# A nanobody against a DUF952 protein, one side chain at a time

A helical phenylalanine offered its ring to a nanobody at one site on the DUF952 domain-containing protein from Leptolyngbyaceae. Around it lay other aromatic side chains and several glutamates.

The target sequence: MDVILHITSRSHWQHAQQASAYCADSLDSEGFIHCSTPNQVVWVANTFYQGQSGLVLLCIAPSQVQPELRYDEIETGERFPHIYGPLNLDAVIQVLEFEPDTAGRFVLPGAIAFSRVQTFKLISSRS

The starting nanobody: EVQLQASGGGLVQAGGSLRLSCAASGRNLSGWDMAWFRQAPGKEREFVTAISGLTGKTSYTDSVKGRFTISRDNAKNTVYLEMNSLKPEDTAVYYCATRMGLYGRFLDIESHYDYWGQGTQVTVSS

Predicted structure:
């Protein structure tokens, strides 16, 4: 129900599966793995990954993350999920292809958008 | 993959000016933080200046305030360092570096920068 998302290359994810943990480059430099909520990820993709192919979206269950998970404030004041350590692979509950359209733009994958709409309808369908 | 190419260094007399460029390739760096660091002979690399990708806020180390100006041209995927009133103490290899502008509050922490250029030599003669 609650998921956090991580954008990475398909090849980096494949290497992580052989290594039994996922370590983003930011883990070595900043000490944590950058993640996004479903409400944040499209903006992140279109701001920082515009036109980039070969990407996947790691869907992560926050309750299954073994390292410390914090929601840290960035310079703009918005809070983003950060994983402070190597990501245990069993916290990754789904891996989605994450490709831009012909204009280089990303949209939220249907698997995530459909799940959020169904959850919202179950909670809010009293009307 | 991000690659950075720093250029514009050279020999200049004290009081002179130089303009450094850092051209990026591989990705569009709009929204990314861009920084300049420098390393003088026999010294550790130190922060010079940075510009935030998301807010445009700038930071300068005290010794260069009022003399150096960082700017960026997103259309050219390039950041610049205008250096005026140069002093012999400014002699160093100048490195540009970048990181996604999403996650950090502090612009001056060297270890937070993921991609680095090869550097360009600035020599200020007395």
């Amino acid at each position: 129900m609650d998921v956090i998302l991580h954008i990475t290359s398909r090849s980096h994810w494949q290497h992580a599966q052989q290594a039994s943990a996922y370590c983003a480059d930011s883990l070595d430099s900043e000490g944590f793995i950058h993640c996004s909520t479903p409400n944040q990820v499209v903006w992140v993709a279109n701001t920082f990954y515009q036109g980039q192919s070969g990407l996947v979206l790691l869907c992560i269950a926050p309750s299954q993350v073994q390292p410390e998970l914090r929601y840290d404030e960035i310079e703009t004041g918005e809070r983003f999920p950060h994983i402070y350590g190597p990501l245990n692979l069993d916290a990754v509950i789904q891996v989605l292809e994450f490709e831009p359209d012909t204009a280089g733009r990303f949209v939220l994958p249907g698997a995530i958008a459909f799940s959020r709409v169904q959850t919202f309808k179950l909670i809010s369908s009293r009307s | 993959e991000v690659q950075l190419q720093a250029s514009g260094g050279g020999l200049v007399q004290a009081g002179g000016s130089l303009r450094l460029s850092c051209a990026a390739s591989g990705r569009n760096l709009s929204g990314w933080d861009m920084a300049w660091f420098r390393q003088a002979p026999g010294k550790e690399r130190e922060f010079v200046t940075a510009i935030s990708g998301l807010t445009g806020k700038t930071s300068y180390t005290d010794s260069v305030k009022g003399r150096f100006t960082i700017s960026r041209d997103n259309a050219k995927n390039t950041v610049y360092l205008e250096m005026n009133s140069l002093k012999p103490e400014d002699t160093a290899v100048y490195y540009c570096a970048t990181r996604m502008g999403l996650y950090g509050r502090f612009l001056d922490i060297e270890s937070h920068y993921d991609y680095w250029g090869q550097g360009t030599q600035v020599t200020v003669s007395s």

The structures and binding effects described here, however plausible, were all predicted and never measured. Residues are numbered sequentially along each chain, with no antibody scheme applied.

In the starting model, the target's F48 met the binder's R27 and W32 from CDR1 and its M100 and L102 from CDR3, while CDR2 lay against target W43, E75 and T76. Each design was made from, and compared with, the best one so far, called the reference.

## The loops around F48 and H34

With G101T in CDR3, binding to the target would probably have been severely compromised. The glycine had only grazed target F48, and the threonine variant could not be placed reliably. Glycine takes little room and permits unusual backbone angles, either of which may have mattered here.

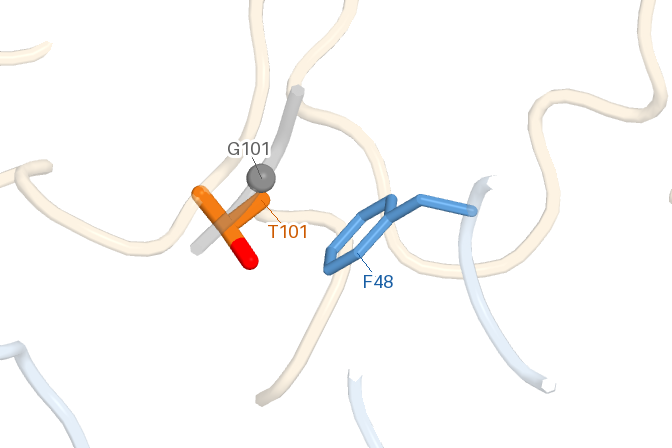
G101T beside target F48, with the old side chain in gray, the new one in orange and the target in blue. Here and below, any dashes link polar atoms that lie close in one sampled model; only those that persist from model to model count as bonds in the text.

The binder was next altered by G31D in CDR1 and G104Y in CDR3, and its predicted grip loosened greatly. Binder G31 had brushed target T47 and F48, and G104 had brushed target E75. No trustworthy complex emerged afterward. Either larger side chain could have crowded the interface, but their effects could not be separated.

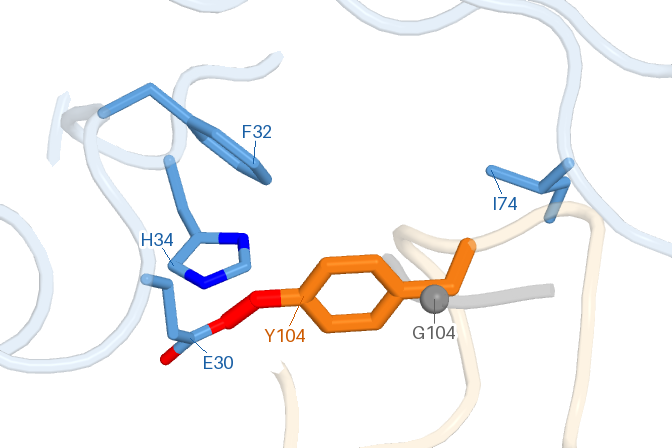
G104Y with target E30, F32, H34 and I74.

Modeling suggested that, upon Y103N in CDR3, the binder lost much of its affinity. The tyrosine had rested against target F32, H34, F80 and H82, whereas the asparagine variant found no dependable binding position. Asparagine can form hydrogen bonds, but it probably lacked the reach and broad ring surface that these aromatic neighbors favored.

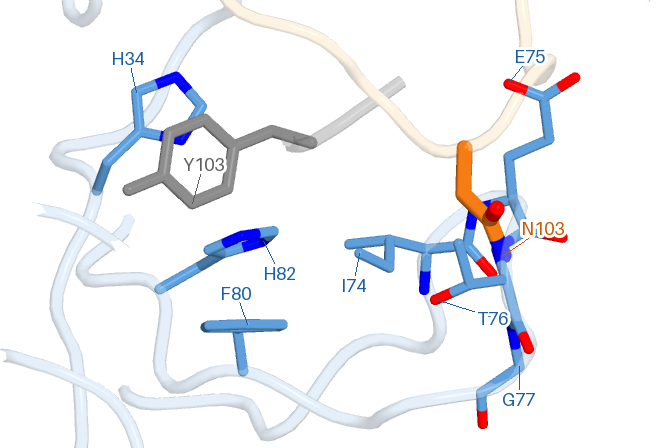
Y103N laid onto the earlier design's pose, near target H34, E75, F80 and H82.

The binder bearing R27Q and S30M, both in CDR1, was predicted to stick far worse than the reference. Its R27 had hydrogen-bonded to the backbone of target F48 and leaned on target Q52, while S30 had skimmed target T47. The variant's placement was too uncertain to show which mutation did the damage. The starting nanobody remained the reference.

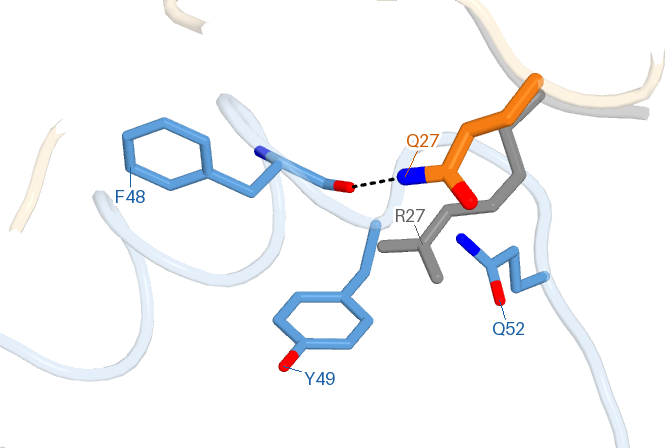
R27Q with target F48, Y49 and Q52.

## The S29 and E30 edge and the Y49 loop

As for D114H in CDR3, the binder ended up binding better in the prediction. The aspartate had hydrogen-bonded to target S29 but held a negative charge close to target E30. Histidine bonded to both, plausibly turning a repulsion into an attraction.

The effects spread along the loop. Binder Y103 gained a hydrogen bond and packing with target E30, plus a backbone-to-backbone bond with target E75, although binder L102 lost its contact with target V44. D114H was carried forward in the new reference.

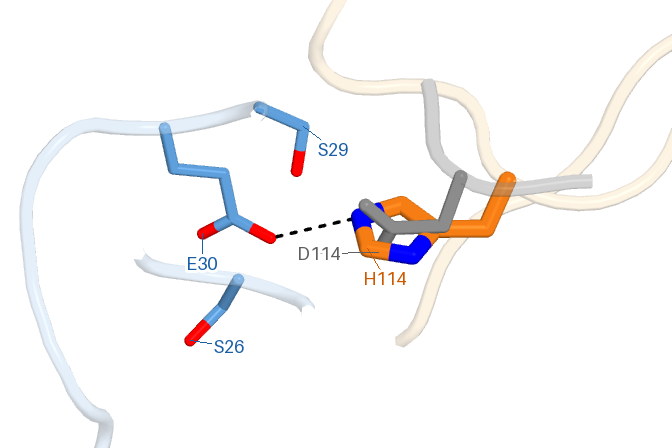
D114H with target S26, S29 and E30.

Adding M100I and S111Q in CDR3 would probably have weakened binding greatly. Binder M100 had lain against target F48 and Y49, and S111 had hydrogen-bonded to the backbone of target S29. The variant gave no credible arrangement. Isoleucine branches near the backbone and glutamine reaches farther than serine, so either might have spoiled a close fit.

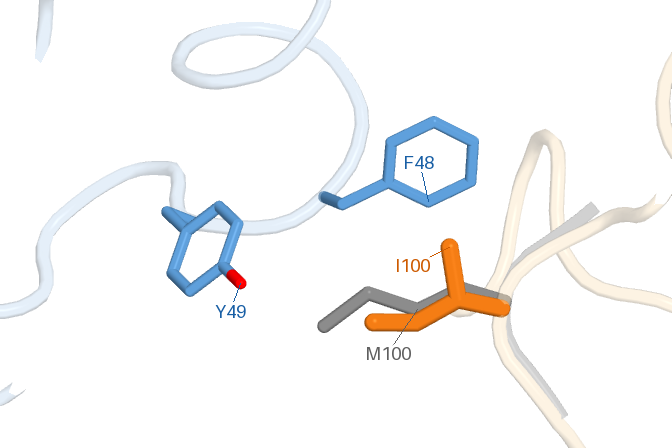
M100I laid onto the earlier design's pose, beside target F48 and Y49.

The binder was then altered by R27F in CDR1, and its computed grip stayed about as it was. In this reference the arginine had hydrogen-bonded to and rested on target Q52, whereas phenylalanine found no lasting partner. Those arginine contacts therefore seemed dispensable, which also made their loss alone an unlikely explanation for the earlier result with R27Q and S30M. R27F was not kept.

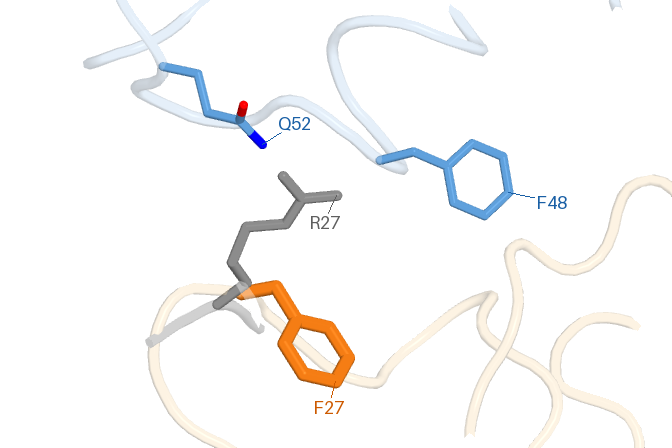
R27F with target F48 and Q52.

## CDR3 between the aromatic patch and E30

Modeling suggested that, upon Y103K and G104E in CDR3, affinity fell steeply. The tyrosine had engaged target E30, H34 and the backbone of E75. Lysine instead lay along target F32, D72 and H82, forming a salt bridge with D72 and a hydrogen bond with Y84 while approaching the target's positive R70. Binder G104 had grazed target E73, I74 and E75, and the glutamate grazed only E75.

CDR1 also gained contacts with target F48, Y49 and Q50. All these new interactions apparently failed to offset the loss of the ring, the loss of the glycine, or both. A new salt bridge was thus no guarantee of a better design.

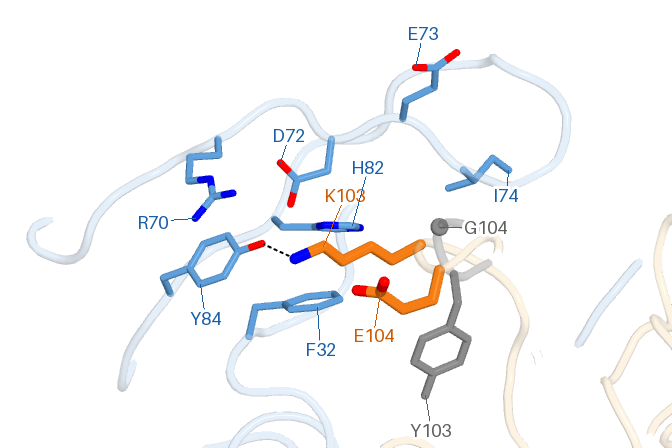
Y103K and G104E with target F32, R70, D72, E73, H82 and Y84.

The binder bearing S30R in CDR1 and H114D in CDR3 was expected to stick less well than the reference. Like the serine before it, the arginine made only glancing contact around target T47. Aspartate again set a like charge beside target E30, and binder Y103 lost its backbone bond to target E75, while L102 regained target V44. This mirrored D114H, making the reversal the likelier cause, though S30R may have contributed.

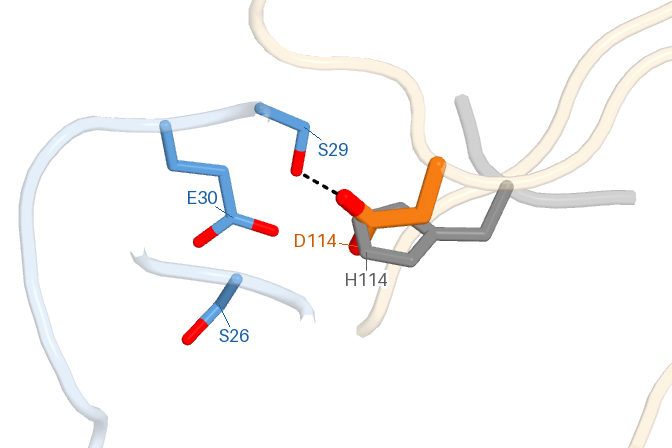
H114D with target S26, S29 and E30.

As for L102H in CDR3, predicted binding ended up far worse. Leucine had nestled against target W43, F48 and F80. Histidine kept F48 but otherwise turned to target I74 and H34, hydrogen-bonding to the latter, and neighboring binder Y103 lost its bonds to target E30 and E75. A polar ring seemed a poor match for this hydrophobic patch.

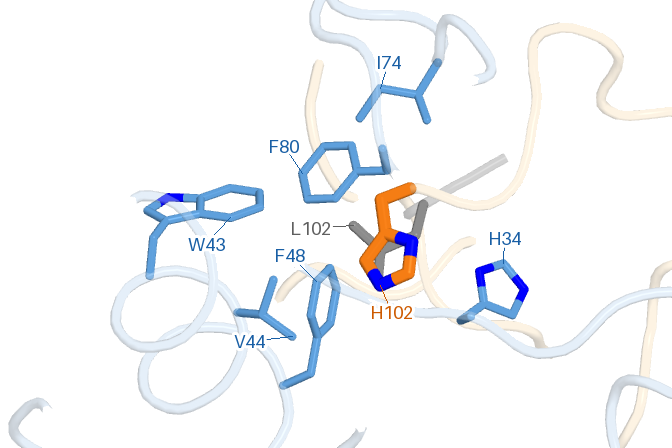
L102H among target H34, W43, V44, F48, I74 and F80.

Had H112E been adopted in CDR3, binding would probably have suffered. The histidine had rested against target E30, which the glutamate scarcely reached. Lost packing and repulsion between the acids were both reasonable explanations, the latter echoing binder position 114. The reference still carried D114H alone.

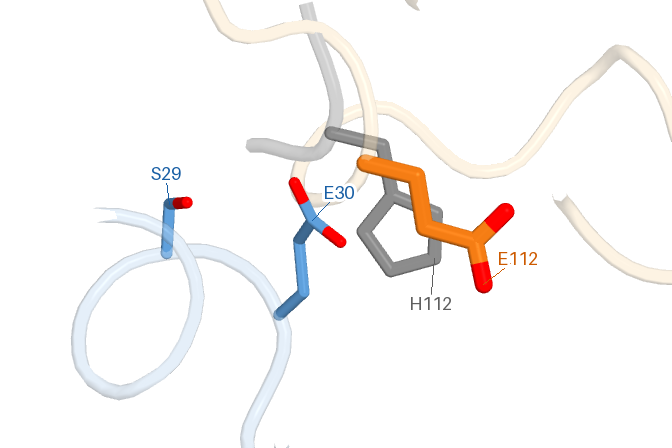
H112E with target S29 and E30.

## The T47 and E75 flanks

The binder was altered by G31N in CDR1 and T55L in CDR2, and its modeled grip tightened. Asparagine settled against target T47 and F48, which glycine had only brushed. Threonine had touched and hydrogen-bonded to target E75; leucine bonded to it through the binder's backbone and lay against both E75 and T76. Binder L54 also gained packing and a backbone hydrogen bond with target E75, and L102 recovered target V44.

Closer packing on both flanks may have explained the gain, though neither mutation was tested alone. Both were carried forward.

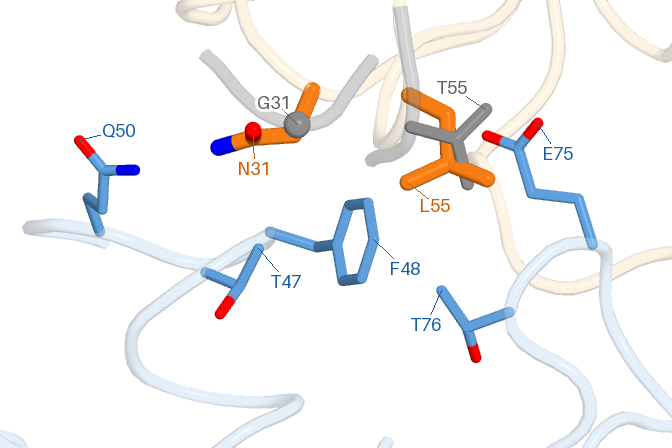
T55L and G31N with target T47, F48, Q50, E75 and T76.

Modeling suggested that, upon L54N in CDR2, the binder gained affinity. Leucine had contacted target W43, E75 and T76, and asparagine kept only T76. Binder S111 gained a hydrogen bond to the backbone of target S29, but L55 lost its backbone bond to target E75, Y103 its packing with target F32, and R105 its salt bridge with target E73. These changes, mostly losses, did not explain the improvement. L54N joined the reference.

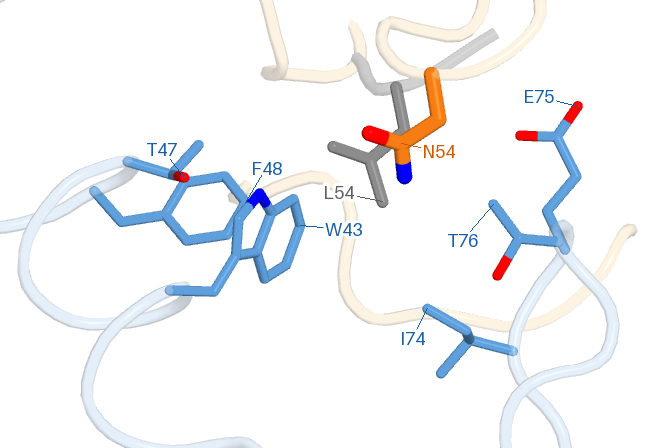
L54N with target W43, I74, E75 and T76.

## The hydrophobic center and its rim

The binder bearing L102M in CDR3 was predicted to stick far worse than the reference. Leucine had sat against target V44, F48 and F80, and with methionine the model could not settle on a complex. Since both a polar ring and a flexible nonpolar chain had fared badly here, leucine's compact, branched shape probably mattered along with its hydrophobicity.

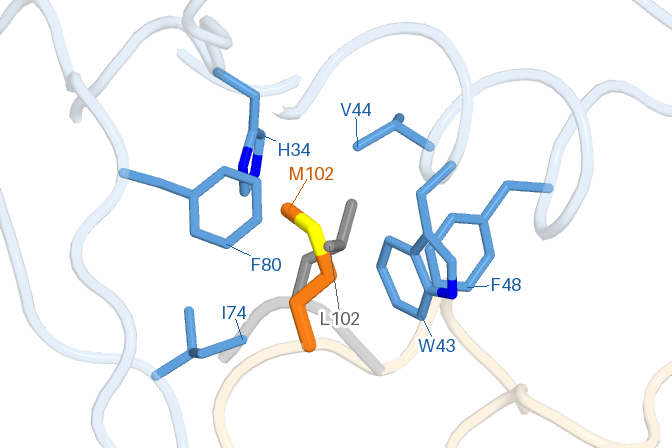
L102M among target H34, W43, V44, F48, I74 and F80.

As for L55Y in CDR2 with R105E in CDR3, the binder ended up with much poorer computed binding. Its L55 had lain on target E75, while R105 had no stable partner in this reference. The variant's position was unresolved. Tyrosine may have been too bulky, or the charge reversal may have been unwelcome near the target's acidic E73 and E75.

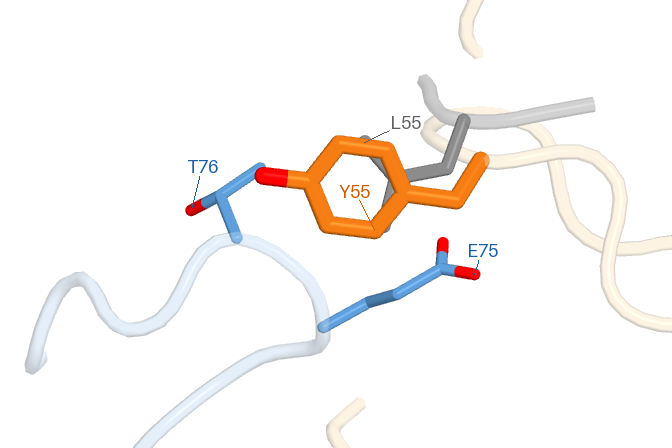
L55Y with target E75 and T76.

With R27D in CDR1 and G104S in CDR3, binding would probably have been badly impaired. Aspartate gave up the arginine's hydrogen bond to the backbone of target F48 and only skirted target T47 through Q50. Serine grazed target E73, I74 and E75 as glycine had, and binder L55 regained its backbone bond to E75.

The contacts scarcely accounted for so large a drop. Because R27F had been tolerated in an earlier reference, the new negative charge or the loss of glycine seemed likelier causes than the missing arginine.

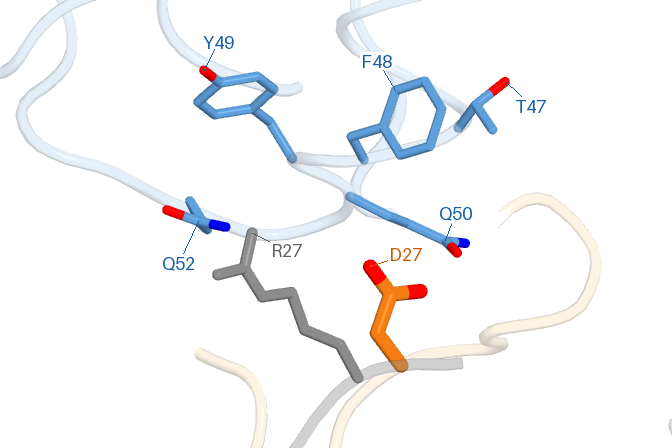
R27D with target T47, F48, Y49, Q50 and Q52.

The binder was altered by M100F and Y103V in CDR3, and its predicted grip slackened sharply. Methionine had covered target F48 and Y49. Tyrosine had packed against and hydrogen-bonded to target E30 and H34, and its backbone had paired with that of target E75. No reliable complex remained. Valine could not supply the ring or hydroxyl, consistent with the Y103N result, but the rigid phenylalanine may have added its own cost.

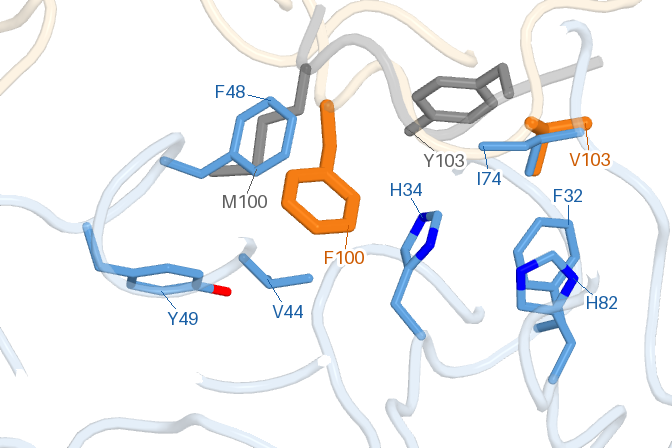
Y103V and M100F with target F32, H34, F48, Y49 and H82.

Modeling suggested that, upon G101R and S111H in CDR3, the binder lost a great deal of affinity. Its G101 had lightly touched target F48 and I74, and S111 had bonded to the backbone of target S29. The variant could not be positioned with any certainty. G101T had already hinted that the glycine was hard to replace, although S111H could not be cleared of blame.

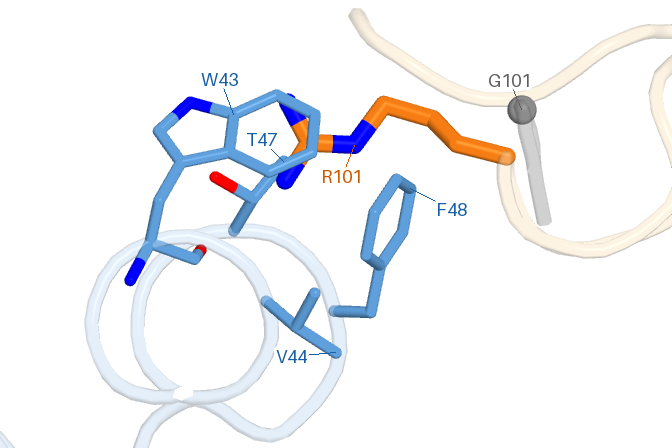
G101R laid onto the earlier design's pose, near target W43, V44, T47 and F48.

## The interface as a whole

The best design combined G31N, L54N, T55L and D114H. It was predicted to bind far better than the starting nanobody, and its interface was modeled with confidence.

Its sequence: EVQLQASGGGLVQAGGSLRLSCAASGRNLSNWDMAWFRQAPGKEREFVTAISGNLGKTSYTDSVKGRFTISRDNAKNTVYLEMNSLKPEDTAVYYCATRMGLYGRFLDIESHYHYWGQGTQVTVSS

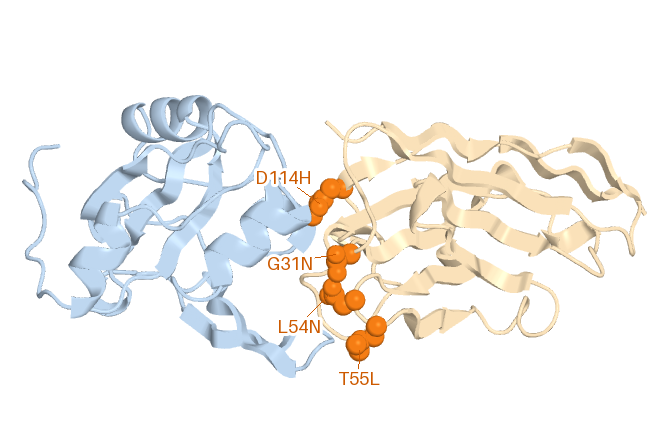
The whole final complex, with the target in pale blue, the binder in pale orange and the side chains that differ from the start as orange spheres.

The predictions favored a binder that surrounded target F48 with W32, M100 and L102 and presented Y103 to target E30 and H34. The clearest requirements were a branched, hydrophobic leucine at 102 and a tyrosine at 103. Support for the others was weaker, since M100 was only changed alongside other residues and W32 was never changed.

Near target S29 and E30, the models preferred histidine to an acid at binder positions 112 and 114, with a small hydrogen-bonding serine retained at 111. On the flanks they favored asparagine at 54 and the pairing of asparagine at 31 with leucine at 55, while position 27 tolerated phenylalanine.

The predictions argued against placing negative charge beside target E30, making even a conservative swap at binder L102, or removing the ring of Y103. They also favored leaving the binder's G101 and G104 as glycines, though only G101 was tested alone.